Side-chain replacements in a nanobody directed at a Streptomyces RidA family protein

The target is a RidA family protein from Streptomyces, or possibly one domain of it, with the sequence: MTDSVRRLASENPWEESFGYSRAVELPTGLVLVSGCTSTVGGQISAGGPYEQAVTAFGVAIDALKELGLGREHVVRTRMYLTHARDVEDVGRAHKELFGEVRPAASMLIVSGFVDPSLVVEVEVEAYRGGAG

The starting nanobody, numbered sequentially like the target rather than by an antibody scheme, is: QVQLVESGGGLVQVGGSLRLSCVVSGSIDLILDLGWYRQAPGKRREMVADIDDDGRTFYAGSVKGRFTISRDNAKKTSYLQMNNVKPEDTGVYYCRLDGGKFYWGQGTQVTVSS

Structure prediction before any mutation:
Amino acid sequence: MTDSVRRLASENPWEESFGYSRAVELPTGLVLVSGCTSTVGGQISAGGPYEQAVTAFGVAIDALKELGLGREHVVRTRMYLTHARDVEDVGRAHKELFGEVRPAASMLIVSGFVDPSLVVEVEVEAYRGGAG
Amino acid sequence: QVQLVESGGGLVQVGGSLRLSCVVSGSIDLILDLGWYRQAPGKRREMVADIDDDGRTFYAGSVKGRFTISRDNAKKTSYLQMNNVKPEDTGVYYCRLDGGKFYWGQGTQVTVSS
Repeated sequence: MTDSVRRLASENPWEESFGYSRAVELPTGLVLVSGCTSTVGGQISAGGPYEQAVTAFGVAIDALKELGLGREHVVRTRMYLTHARDVEDVGRAHKELFGEVRPAASMLIVSGFVDPSLVVEVEVEAYRGGAG
Repeated sequence: QVQLVESGGGLVQVGGSLRLSCVVSGSIDLILDLGWYRQAPGKRREMVADIDDDGRTFYAGSVKGRFTISRDNAKKTSYLQMNNVKPEDTGVYYCRLDGGKFYWGQGTQVTVSS
């Protein structure tokens, strides 16, 4: 079963500690990318909700590139925000990155993240056959 | 208006080298990523290499260590240096520009022969 699932690791040490992957690709060609934030190399990138969203999506897209895919293969995005006032900034980031791709998308308000300085986290799903 | 023109394709012996070039011309405000993709007969087009505007590179596992992508932003050109080529590298190689929209070149044939 798991022999046909491809798993991508990153340099994030929490993957070993908590037993998860940066991304997994199913035999069907569906790719699930773990939640991404603006935390890169153990450091949270400076910036508000727009900058955090761009960075977080960048991490997810980089993971897809390691699997030979790109943002054109994204079919689903989820954006988790701590403040409703940030919807416009995060939506702008999403439009700039995915305006031509037009994935299915959700934007949700959550009570918080593991690190309280984060205001956005994103999840991305991609499909190897779905460039378009 | 925007055009991508590949060059450098052709016939190459197994174990040999080939350098592909892609020149971006026309009016374009933004160049984010420049990439190379390939398509063998009966297969889907796959990413070979990609280089972003910060210079970070990404490679398909099958070419890592053998191919090198680079870019010259002043010339709006990307390069794919193909070393130690194998028969499975045969295919049509396409340049791609991500400038917010996706732009593709016409493709250049690479054929690896023994």

All structures and binding effects described here are computed, and none is measured.

When Asp50 to Ala, Arg56 to Glu and Phe58 to Leu are introduced into CDR2 of the starting nanobody, which serves as the first reference, predicted binding declines. The replacements remove an acid, reverse a positive charge and exchange an aromatic ring for an aliphatic group. Neither design settles reliably on the target, so no particular contact can be blamed.

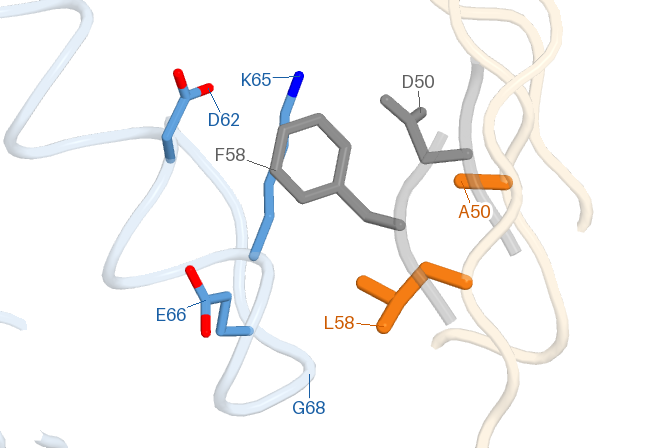
Binder Phe58 to Leu and Asp50 to Ala are shown with target Asp62, Lys65, Glu66 and Gly68, with old side chains in gray, new ones in orange and target residues in blue. Here and below, any dashes link polar atoms that lie close in one sampled model; the description keeps to bonds found in a majority of the models.

The next candidate combines Asp50 to Gly in CDR2 with Phe102 to Leu in CDR3, and is predicted to bind less strongly than the reference. Glycine removes a side chain and loosens the backbone, while leucine gives up a flat ring. The binder's placement remains uncertain, leaving the cause open.

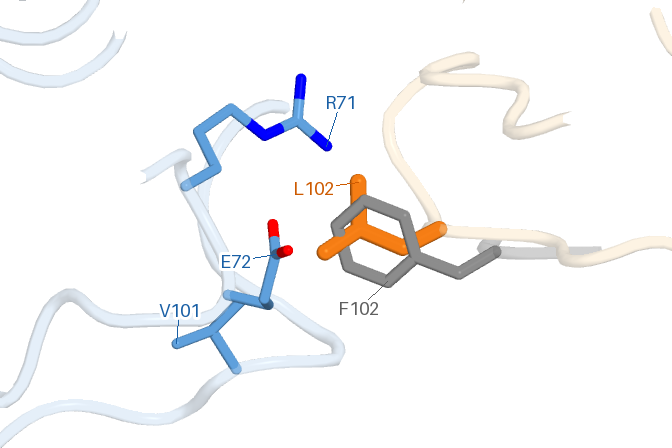
Binder Phe102 to Leu is shown with target Arg71, Glu72 and Val101.

In silico, the affinity of a candidate carrying Phe58 to Asn and Gly100 to Asp falls below that of the reference. CDR2 becomes more polar, and CDR3 trades a flexible glycine for an acid, but no dependable model of the complex emerges to explain the decline.

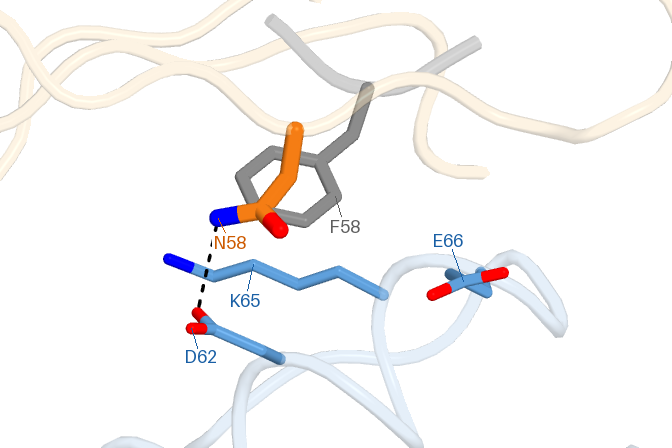
Binder Phe58 to Asn is shown with target Asp62, Lys65 and Glu66.

Were the binder to take on Asp29 to His alone, the predicted result would be weaker binding. This CDR1 replacement exchanges a negative charge for a ring that can donate or accept hydrogen bonds. With the binding mode unresolved, no partner can be assigned to either side chain.

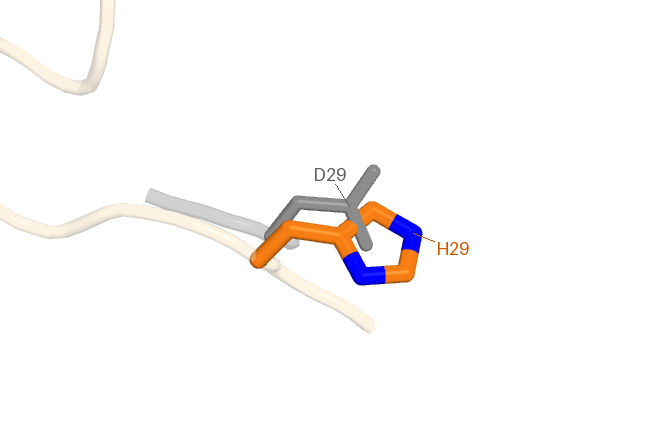
Binder Asp29 to His is shown, with no target residue close enough to be drawn.

If Phe58 to Arg and Phe102 to Trp were made, predicted binding would be compromised. Neither the added charge in CDR2 nor the larger ring in CDR3 comes with a well-defined place on the target.

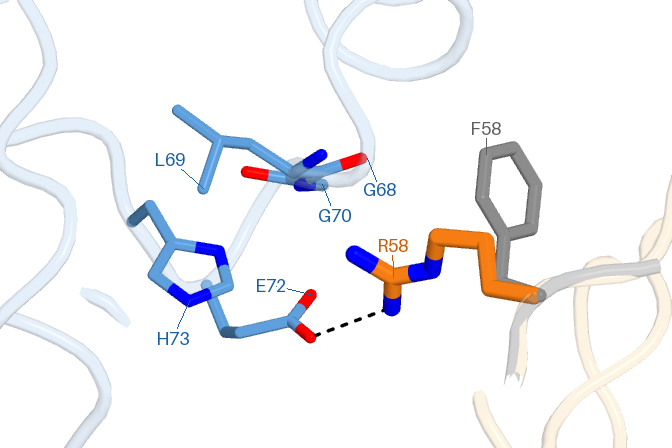
Binder Phe58 to Arg is shown with target Gly68, Leu69, Gly70, Glu72 and His73, the old binder being laid onto the new pose.

When Phe58 to Tyr, Arg96 to Tyr and Phe102 to Asp are introduced together, modelled binding weakens. CDR3 becomes more negative by losing a base and gaining an acid, although the model is too uncertain to show whether charge is responsible.

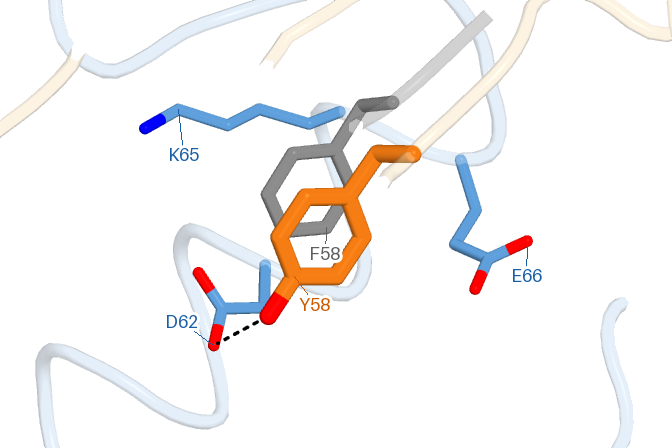
Binder Phe58 to Tyr is shown with target Asp62, Lys65 and Glu66.

A candidate with Asp33 to Asn, Phe58 to Met and Arg96 to Lys is expected to bind less strongly than the reference. These fairly conservative replacements neutralize an acid in CDR1, keep position 58 hydrophobic and keep position 96 positive. They leave the binder's orientation undetermined.

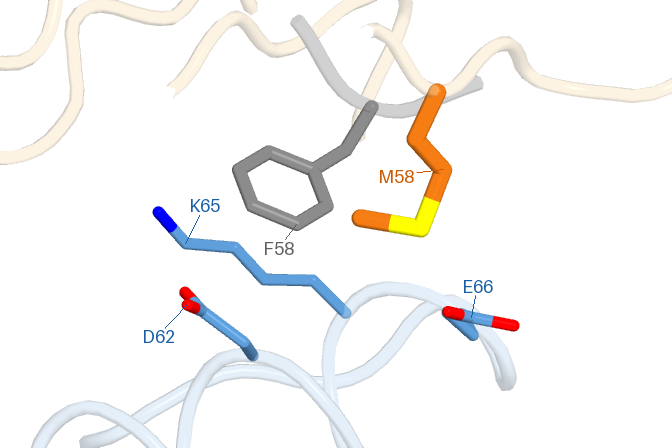
Binder Phe58 to Met is shown with target Asp62, Lys65 and Glu66.

For Phe58 to Trp with Asp98 to Ser, computed affinity declines relative to the reference. The candidate enlarges a CDR2 ring and removes a CDR3 acid, again without yielding trustworthy contacts. The starting sequence therefore remains the reference.

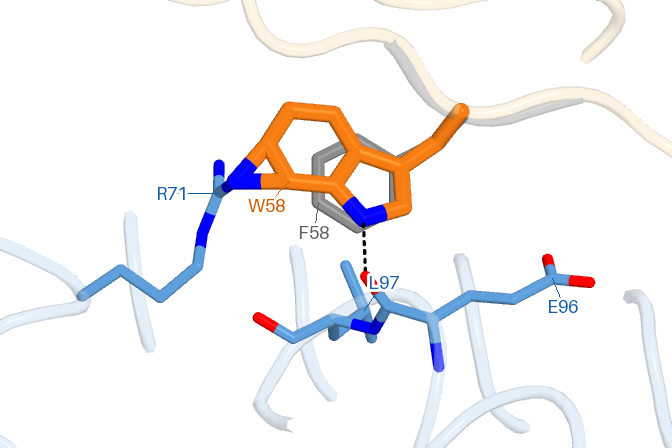
Binder Phe58 to Trp is shown with target Arg71, Glu96 and Leu97, the old binder being laid onto the new pose.

Were the binder to take on Asp52 to Asn in CDR2, the result would be a large improvement in predicted binding. A well-defined complex now appears, in which Asn52 lies lightly against Asp62 and Lys65 on a target helix. An aspartate here would presumably be repelled by target Asp62, whereas asparagine has nearly the same shape, carries no charge and can donate hydrogen bonds. Since the new contact is so light, relief of repulsion is the likelier explanation. This candidate becomes the reference.

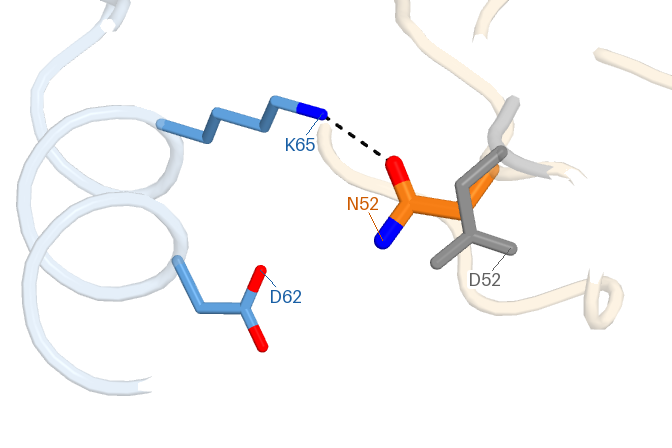
Binder Asp52 to Asn is shown with target Asp62 and Lys65.

If Leu32 to Val in CDR1 and Arg56 to Lys in CDR2 were made, binding would be expected to improve. Position 32 has no persistent target contact before or after. Binder Arg56 forms a salt bridge with target Asp62, whereas Lys56 only grazes Asp62 and Glu66, and binder Asn52 gains a hydrogen bond to Asp62. The smaller lysine may leave that acid more accessible to the asparagine, though the two replacements cannot be credited separately. Both are carried forward.

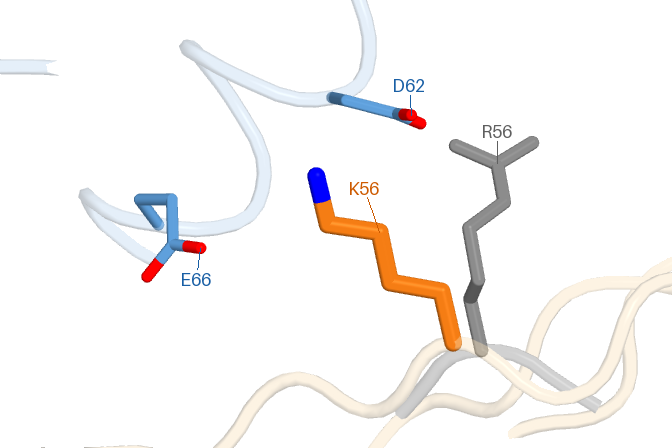
Binder Arg56 to Lys is shown with target Asp62 and Glu66.

When Arg96 to His, Gly100 to Glu and Phe102 to Tyr are introduced into CDR3 of the reference, predicted binding declines sharply. In the reference, binder Arg96 forms a salt bridge with target Glu72, the Gly100 backbone hydrogen-bonds to target Arg71, and Phe102 rests against both target residues. The candidate no longer has a reliable binding mode. Disturbing these neighboring contacts at once plausibly releases the loop, but the individual contributions are unknown, and the reference stands.

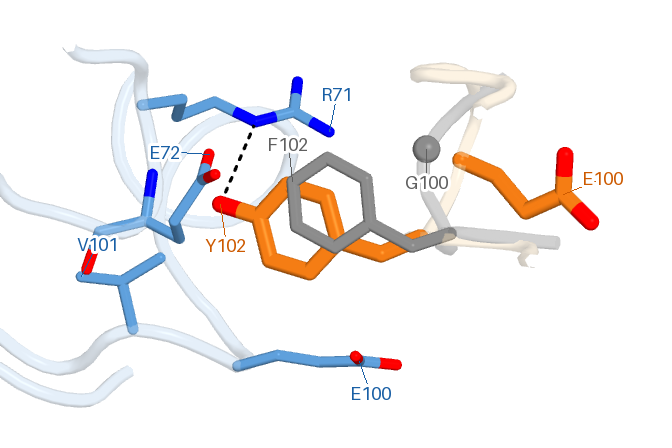
Binder Phe102 to Tyr and Gly100 to Glu are shown with target Arg71, Glu72, Glu100 and Val101.

The candidate pairing Asp29 to His with Asp33 to Leu, both in CDR1, is predicted to bind more strongly than the reference. Binder Asp29 has no lasting contact, whereas His29 hydrogen-bonds to target Glu96. Binder Asp33 forms a salt bridge with target Lys65, whereas Leu33 packs against that lysine, whose long hydrocarbon stem suits a nonpolar neighbor. Binder Leu30 now meets target Glu96 and Leu97, and binder Val32 meets target Ile61.

These gains appear to outweigh the loss of the Asp33 salt bridge and of contacts from binder Met47, Asn52 and Arg96 to target Gly68, Lys65 and Glu72, respectively. Because Asp29 to His alone lowers predicted binding in the starting sequence, any benefit from it seems to depend on Leu33 or on the replacements already adopted. The pair enters the reference.

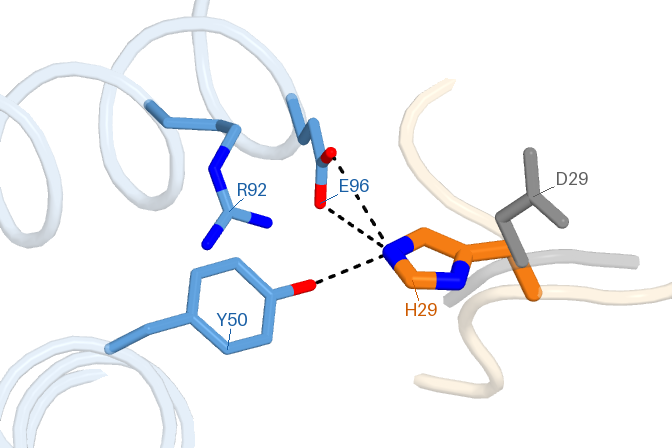
Binder Asp29 to His is shown with target Tyr50, Arg92 and Glu96, the old binder being laid onto the new pose.

In silico, Ile28 to Val and Leu34 to Ile in CDR1, together with Asp53 to Asn in CDR2, raise affinity above that of the reference. None of these positions touches the target consistently before or after, so the contacts do not explain the gain. Subtle reshaping of CDR1, or less negative charge facing an acid-rich surface, may contribute. All three are retained.

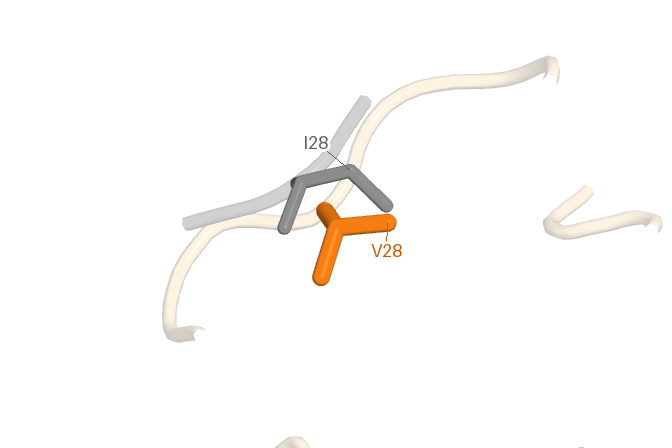
Binder Ile28 to Val is shown, with no target residue close enough to be drawn.

Were the binder to take on Asp54 to Lys in CDR2 and Gly100 to Thr in CDR3, predicted binding would suffer. Position 54 makes no regular contact in either form. The Gly100 backbone hydrogen bond to target Arg71 gives way to packing of Thr100 against target Glu96, and binder Gly99 takes over the bond to Arg71. Binder Arg96 also escapes the like charge of target Lys65 and regains its salt bridge with Glu72. These apparently favorable changes do not account for the decline, although a branched side chain may strain a loop suited to glycine. The reference is unchanged.

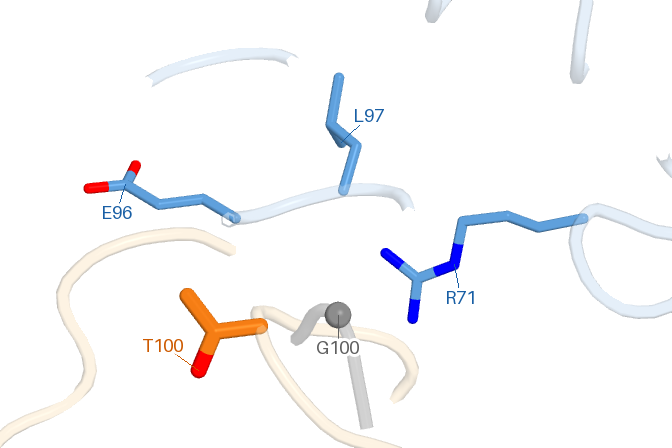
Binder Gly100 to Thr is shown with target Arg71, Glu96 and Leu97.

If Phe58 to Tyr and Phe102 to Tyr were made, predicted binding would be severely compromised. Binder Phe58 lies against target Asp62, Lys65 and Glu66, and Tyr58 keeps the latter two contacts while hydrogen-bonding to Asp62. At position 102, packing against target Glu72 becomes a hydrogen bond. Binder Arg96 moves clear of target Lys65, but binder Asp54 comes close to the similarly charged target Asp62. That repulsion, and the cost of stripping water from hydroxyls and carboxylates, may exceed what the new bonds return. Both phenylalanines are kept.

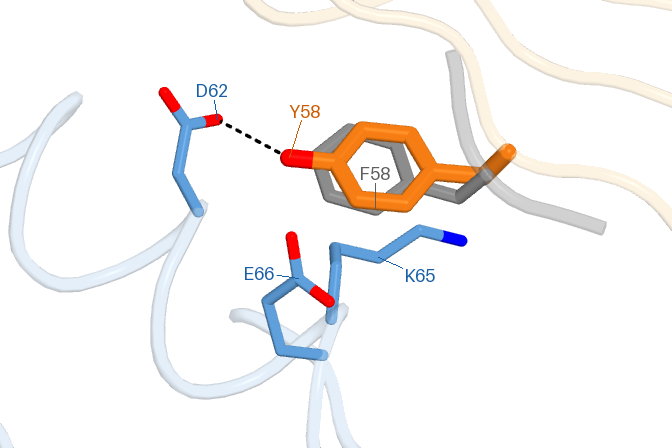
Binder Phe58 to Tyr is shown with target Asp62, Lys65 and Glu66.

When His29 to Phe, Val32 to Tyr and Lys56 to His are introduced, modelled binding drops steeply. In the reference, binder His29 hydrogen-bonds to target Tyr50 and Glu96, Val32 sits against target Ile61, and Lys56 forms a salt bridge with target Glu66. The candidate cannot be placed with any certainty. Phenylalanine lacks the hydrogen-bonding groups, tyrosine may crowd the space that valine fills, and histidine is shorter than lysine and mostly uncharged, so any of the three could contribute.

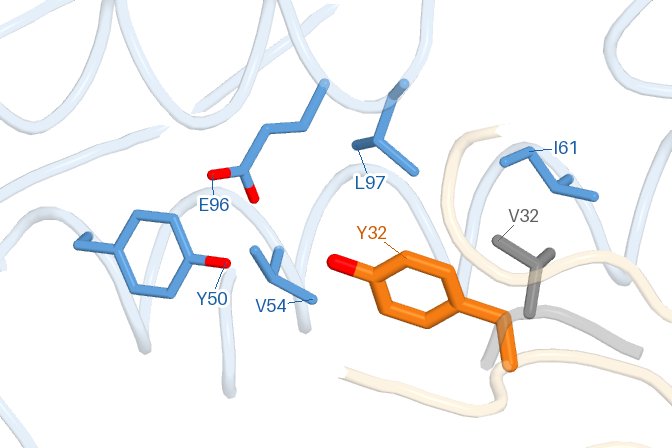
Binder Val32 to Tyr is shown with target Tyr50, Val54, Ile61, Glu96 and Leu97, the variant being laid onto the earlier design's pose.

The best design overall is thus the candidate that adds Ile28 to Val, Leu34 to Ile and Asp53 to Asn to the previously adopted Asp52 to Asn, Leu32 to Val, Arg56 to Lys, Asp29 to His and Asp33 to Leu. It has a confidently modelled interface and far stronger predicted binding than the start. Its sequence is: QVQLVESGGGLVQVGGSLRLSCVVSGSVHLIVLIGWYRQAPGKRREMVADINNDGKTFYAGSVKGRFTISRDNAKKTSYLQMNNVKPEDTGVYYCRLDGGKFYWGQGTQVTVSS

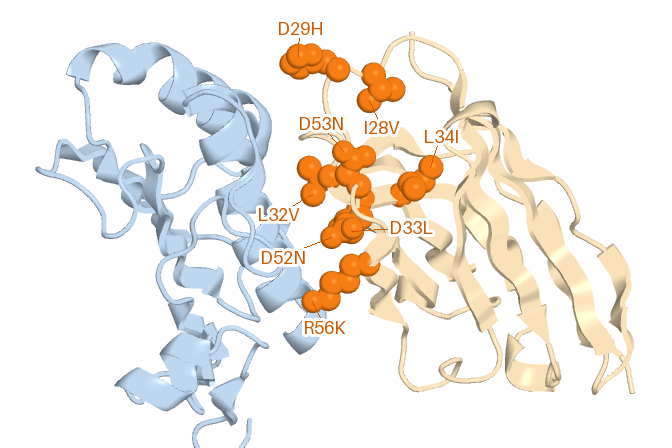
The whole final complex is shown with the target in pale blue, the binder in pale orange and the side chains that differ from the start as orange spheres.

The predictions favor a binder that meets this helical, acid-rich surface with neutral hydrogen-bonding groups, nonpolar packing and selectively placed charges. The clearest preference, supported by a single replacement, is for a neutral amide at binder position 52 beside target Asp62. Elsewhere in CDR2, the favored design pairs Asp50 with target Lys65 and Lys56 with target Glu66, and lays Phe58 across the same helix. In CDR1, it uses His29 to bond with target Tyr50 and Glu96, and the aliphatic Leu30, Val32 and Leu33 to cover target Leu97, Ile61 and Lys65. In CDR3, Asp98 and the Gly100 backbone hold target Arg71, while Lys101 and Phe102 rest against target Glu100 and Glu72.

The predictions disfavor an acid close to target Asp62, tyrosines at both binder positions 58 and 102, and combinations that disturb several CDR3 anchors or put bulky aromatics at positions 29 and 32. Most of these preferences rest on grouped replacements, so they apply more securely to the combinations than to any one residue.